A site that mixes exposed hydrocarbon with charged and polar groups poses a double problem: a binder has to cover the greasy parts without leaving the polar ones buried and unpartnered. The target here, a protease complex subunit of the PrcB family from Thermoanaerobacterium, presented such a surface to a nanobody. All structures were modelled, and every effect on binding described below came from a calculation rather than an experiment.

Target sequence: MNNEEVIHMMLKKATTLPQNVQDVLNKMLDHQDYSLVSSNGLYYIIATRGEMRTSGYSINIDDAKIIKDSDDTTLEVNVSYVNPARDSYVSQVLTYPHDVKSFTYDGKITKVIINTKVGRNITKVNYIKM

Starting nanobody: QVQLVESGGGVVQPGRSLRLSCAASGSISGIFKMGWYRQAPGKQRELVASIGVYSGRTNYADSVKGRFTISRDNSKNTMYLQMNSLKPEDTAVYYCYAASYNPSIAREYGVYTYWGQGTQVTVSS

Residues are numbered sequentially along each chain, not by an antibody scheme. At the outset, the nanobody's CDR1 lay against target Leu29, Asp30 and Tyr96, and CDR2 ran along target Asn26 to His31. CDR3 reached from the helix bearing target Gln22 and Leu25 to target Glu51 and Leu94, the latter also covered by framework Tyr37 and Trp115. Each step altered the working design, the best one so far, and was judged against it.

The first step changed Tyr54 to Phe in CDR2 and Pro103 to Ile in CDR3, and predicted affinity was higher. Phe54 lay against target Asn26 and Lys27 as the tyrosine had, suggesting that the hydroxyl was dispensable. Pro103 had grazed target Gln22, whereas Ile103 made no lasting contact, and binder Val111 now reached target Leu29. Neither substitution could be credited alone, and both entered the working design.

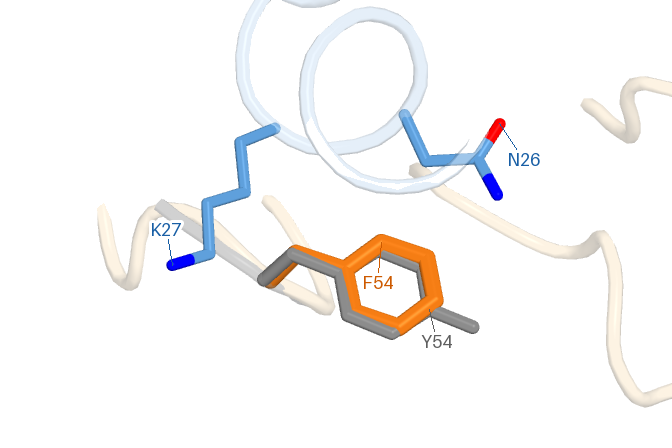
Tyr54 to Phe beside target Asn26 and Lys27, with the old side chain gray, the new one orange and target residues blue. Each close-up shows one of several predicted models, with close polar atoms joined by dashes; a bond that most other predictions lack is treated as absent in the text.

Arg57 to His, in CDR2, was expected to hurt. The arginine had rested on target His31 and hydrogen-bonded to it, but the histidine only brushed it, probably for lack of reach. Arg57 stayed.

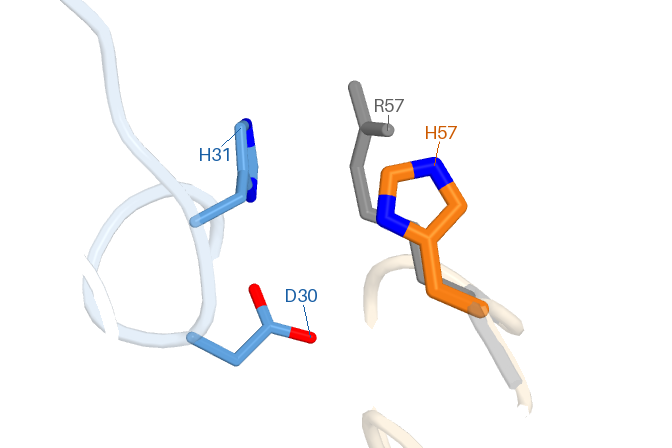
Arg57 to His, with target Asp30 and His31.

Changing Phe32 to Tyr in CDR1 was strongly disfavored by the calculation. The phenylalanine had nestled among target Asn26, Leu29, Asp30 and Tyr96, and the variant could not be placed reliably. A snug site may have offered the added hydroxyl neither room nor a partner.

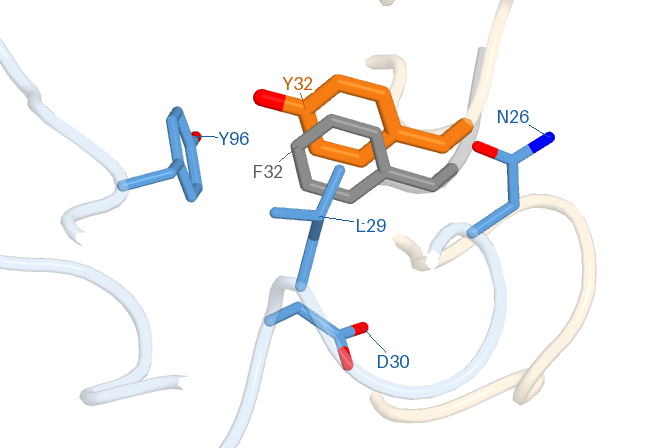
Phe32 to Tyr among target Asn26, Leu29, Asp30 and Tyr96.

A variant combining Phe32 to Ile, Arg57 to Lys, Ala99 to Pro and Tyr109 to Ser was predicted to bind more weakly. Ile32 kept target Leu29 and Tyr96 but lost Asn26 and Asp30, while Lys57 touched target His31 without the hydrogen bond. In CDR3, Pro99 still met target Tyr96, and Ser109 gained a hydrogen bond involving backbone with target His98. The losses apparently outweighed that gain.

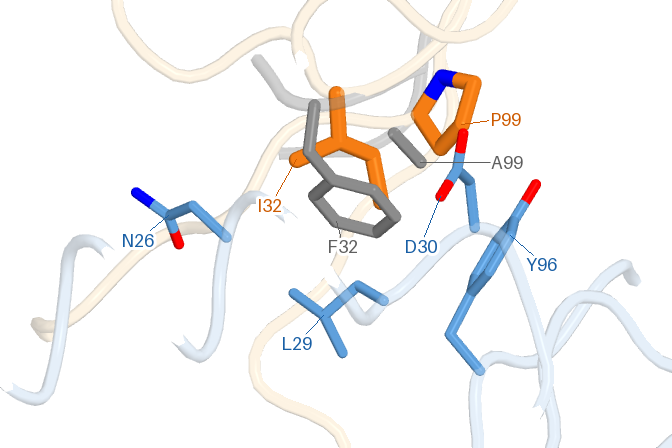
Phe32 to Ile and Ala99 to Pro, with target Asn26, Leu29, Asp30 and Tyr96.

Lys33 to Leu, in CDR1, was superior by the score. The lysine had formed a salt bridge with target Glu51. Leucine gave that up but kept the packing on target Asp30 and Tyr96, and binder Tyr97 now packed against Glu51. Burying a charge costs favorable contact with water, and this salt bridge may not have repaid the cost. Leu33 was carried forward.

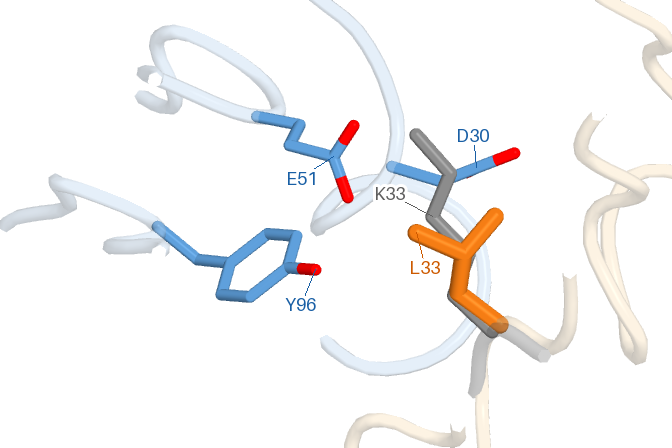
Lys33 to Leu, with target Asp30, Glu51 and Tyr96.

With Phe32 to Val, predicted affinity was much lower. Valine touched target Asn26 and Leu29 but no longer Asp30 or Tyr96. Binder Leu33 also lost target Asp30, and Arg57 its hydrogen bond to target His31, suggesting that the phenyl ring had helped to seat its neighbors.

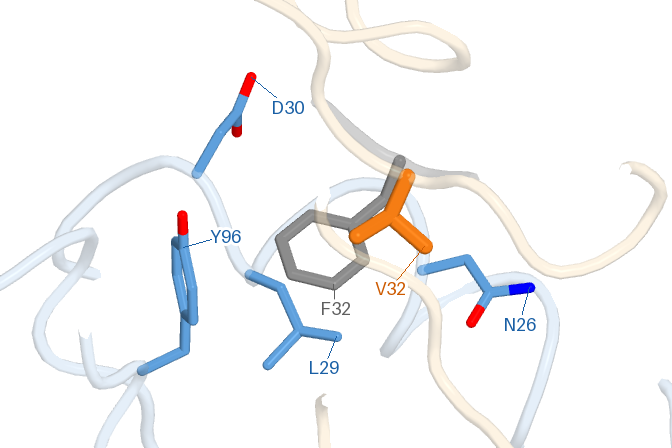
Phe32 to Val, with target Asn26, Leu29, Asp30 and Tyr96.

Gly52 to Asp in CDR2, together with Tyr101 to Ile in CDR3, proved far inferior by the score. Where glycine had skimmed target Asp30, the aspartate pressed one negative charge toward another. Binder Phe32 and Ser55 lost their hold on Asp30, and Arg57 its packing on target His31. Ile101 kept the tyrosine's contacts with target Gln22, Leu25 and Leu29 and added Asn26, so repulsion seemed the likelier cause.

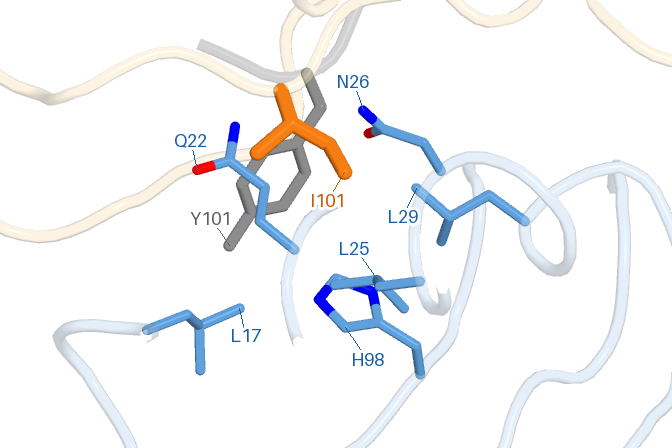
Tyr101 to Ile, with target Leu17, Gln22, Leu25, Asn26, Leu29 and His98.

Leu33 to Glu, Gly52 to Asp, Arg57 to Phe and Tyr97 to Gly were jointly expected to hurt badly. No dependable arrangement emerged. The set put acids at positions that had faced target Asp30 and removed the side chains that hydrogen-bonded to target His31 and Glu51, any of which could have contributed.

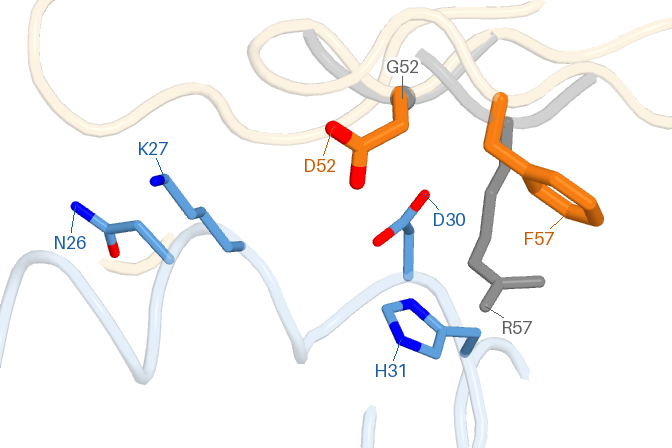
Arg57 to Phe and Gly52 to Asp laid onto the earlier design's pose, with target Asn26, Lys27, Asp30 and His31.

Pairing Gly52 to Asp with Phe54 to Tyr gave a much lower predicted affinity. The model could not settle on a binding position. Since Tyr54 had sat against target Asn26 and Lys27 in the starting design, suspicion fell mainly on the acid beside target Asp30.

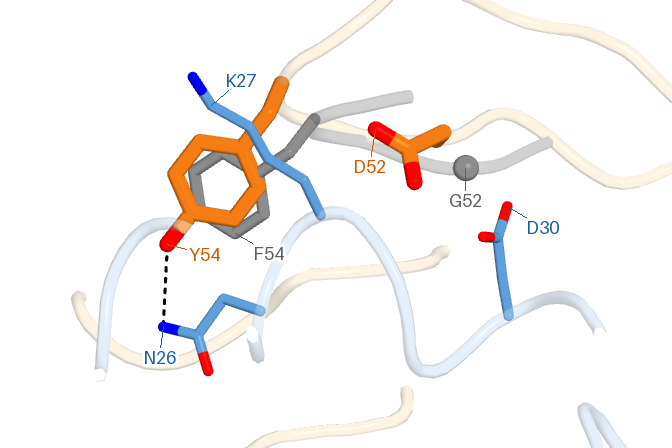
Phe54 to Tyr and Gly52 to Asp, with target Asn26, Lys27 and Asp30.

The next step made Leu33 to Met, Gly52 to Phe, Arg57 to Phe and Tyr109 to Lys, which the calculation heavily disfavored. The complex was too uncertain for its contacts to be read. A ring at 52 might have crowded target Asp30, and Phe57 could not supply arginine's hydrogen bond to target His31, but neither effect was isolated.

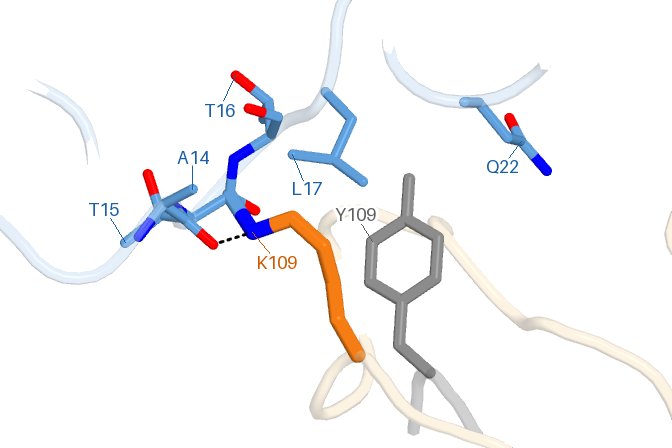
Tyr109 to Lys, with target Ala14, Thr15, Thr16, Leu17 and Gln22.

Ala106 to Gly, in CDR3, left predicted affinity essentially unchanged. Neither residue made persistent contact with the target, so the methyl group seemed to matter little. The working design kept its alanine.

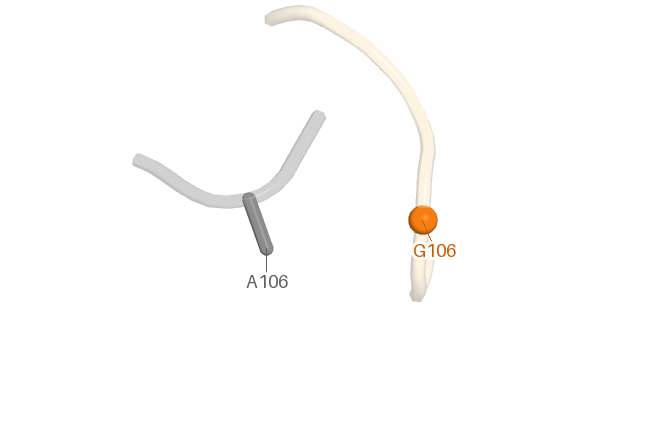
Ala106 to Gly, with the old binder laid onto the new pose and no target residue near enough to draw.

With Gly52 to Leu, Tyr97 to Asp, Ala99 to Asn and Tyr109 to Phe, the nanobody was predicted to bind far more weakly. Asp97 lost the tyrosine's contacts with target Glu51 and Leu94, and Asn99 left target Tyr96. The binder shifted, bringing Leu52 onto Tyr96 and drawing Phe32 and Leu33 off target Asp30. Phe109 made a backbone-to-backbone hydrogen bond with target Ala14 and packed on Ala14, Thr15, Leu17, His98 and Val100, but these gains at the edge evidently did not replace the central contacts.

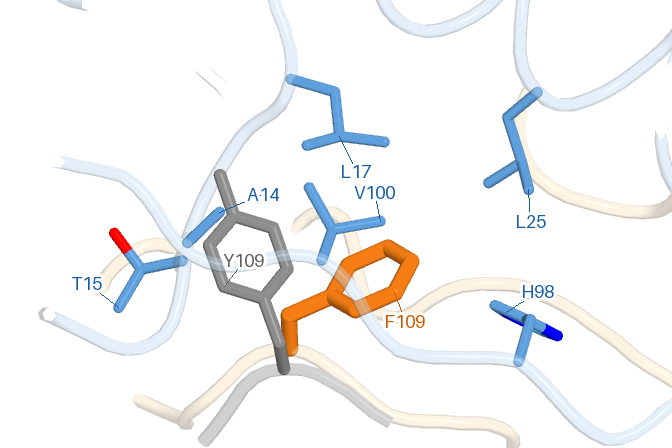
Tyr109 to Phe, the old binder laid onto the new pose, with target Ala14, Thr15, Leu17, Leu25, His98 and Val100.

Gly52 to Ser with Tyr97 to Gln was markedly inferior by the score. Ser52 hydrogen-bonded to target Asp30, but binder Ser55 lost its own bond to that residue, Leu33 its packing there, and Arg57 its bond to target His31. Gln97 only grazed target Leu94 and Tyr96 and made no bond to Glu51. It seemingly could not match tyrosine, which offers a broad ring and a hydroxyl at once.

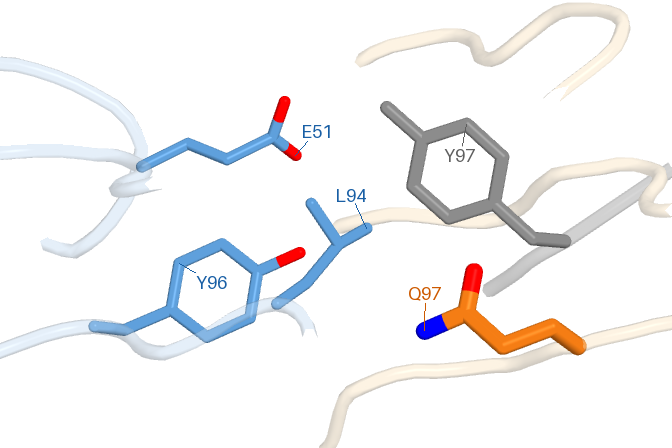
Tyr97 to Gln, with target Glu51, Leu94 and Tyr96.

Leu33 to Tyr lowered predicted affinity. The ring contacted target Asp30 and Tyr96 just as leucine had, but binder Phe32 lost Asp30. The extra bulk may have disturbed its neighbor without earning anything new.

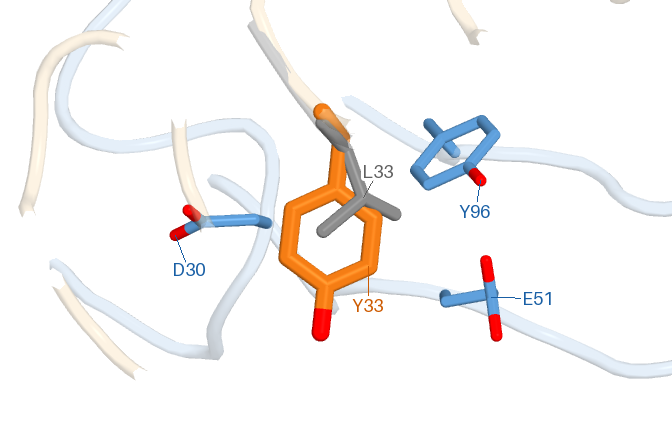
Leu33 to Tyr, with target Asp30, Glu51 and Tyr96.

Phe54 to Leu, Ser55 to Asn, Tyr97 to Arg and Tyr101 to Ile were strongly disfavored as a group. Leu54 preserved the packing on target Asn26 and Lys27, and Asn55 bonded to both target Asp30 and the Lys27 backbone. Arg97, despite its complementary charge, did not engage target Glu51, instead bonding to Tyr96 and resting on Leu94. Ile101 kept target Leu29 but lost Gln22 and Leu25, and binder Trp115 came off Leu94. The new hydrogen bonds apparently could not offset the lost packing.

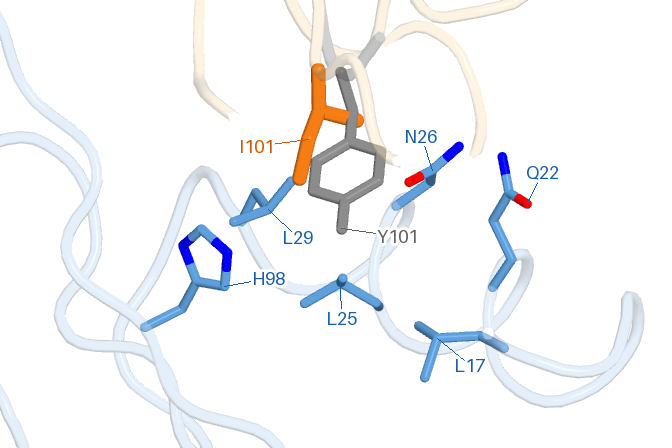
Tyr101 to Ile, shown with target Leu17, Gln22, Leu25, Asn26, Leu29 and His98.

Ala99 to Leu plus Tyr109 to Phe was expected to hurt severely. No trustworthy complex resulted. Ala99 had sat directly against target Tyr96, while Tyr109 had only skimmed target Thr15 and Gln22, so crowding at 99 was a plausible but unproven cause.

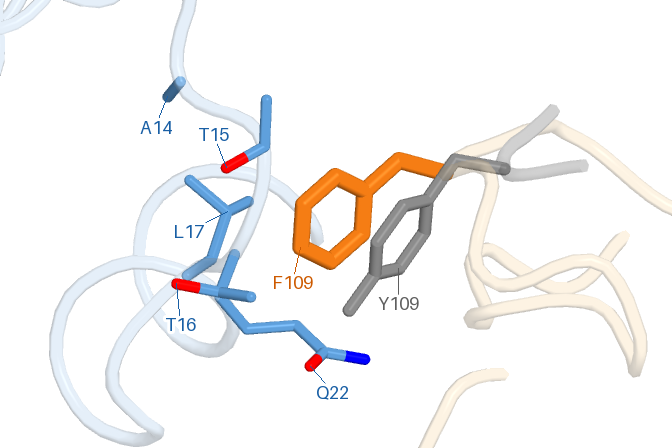
Tyr109 to Phe, with target Ala14, Thr15, Thr16, Leu17 and Gln22.

A variant carrying Ser55 to Gly, Tyr101 to Leu, Ala106 to Gly and Arg107 to Val was predicted to bind more tightly. Gly55 gave up the hydrogen bond to target Asp30, but Leu101 covered target Asn26 as well as Gln22, Leu25 and Leu29. Gly106 now brushed target Thr16, and Val107 both Thr15 and Thr16. Binder Phe32 regained target Asn26, Leu47 met target Arg53, and Ser104 made a backbone hydrogen bond with target Gln22. CDR3 may have settled closer to the helix, though no single substitution could be credited. All four were kept.

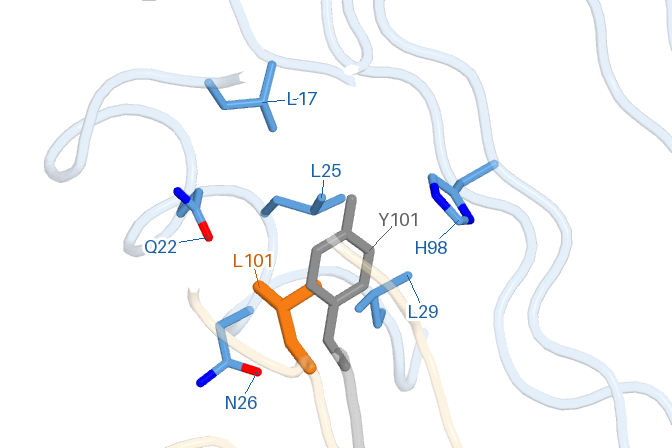
Tyr101 to Leu, with target Leu17, Gln22, Leu25, Asn26, Leu29 and His98.

That variant was the best overall, with a confidently modelled interface and a predicted affinity far above the start. It carried Leu33, Phe54, Gly55, Leu101, Ile103, Gly106 and Val107.

Final nanobody: QVQLVESGGGVVQPGRSLRLSCAASGSISGIFLMGWYRQAPGKQRELVASIGVFGGRTNYADSVKGRFTISRDNSKNTMYLQMNSLKPEDTAVYYCYAASLNISIGVEYGVYTYWGQGTQVTVSS

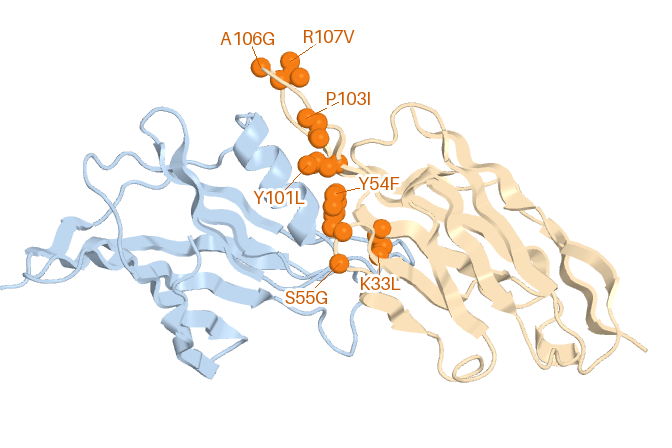
The final complex, with the target pale blue, the binder pale orange and side chains that differ from the start as orange spheres.

The predictions favored a hydrophobic center over target Leu29, Asp30 and Tyr96. There the binder did best with phenylalanine at 32, rather than tyrosine or a smaller branched residue, and leucine at 33, rather than lysine or tyrosine. Along the target helix, nonpolar Phe54 and Leu101 suited the best design, while Tyr109 packed on target Thr15, Leu17, Leu25 and His98 and hydrogen-bonded to His98 and the Thr15 backbone.

Among polar contacts, the calculation favored the long Arg57 reaching target His31 and Tyr97 bonding to target Glu51 while covering Leu94 alongside Tyr37 and Trp115. Binder Gly52 and Ala99 appeared best left small. Every replacement at 52, 97 or 99 fared worse, although always in company with other substitutions. The predictions argued against placing an acid near target Asp30, and against trading close central packing for an extra hydrogen bond or salt bridge.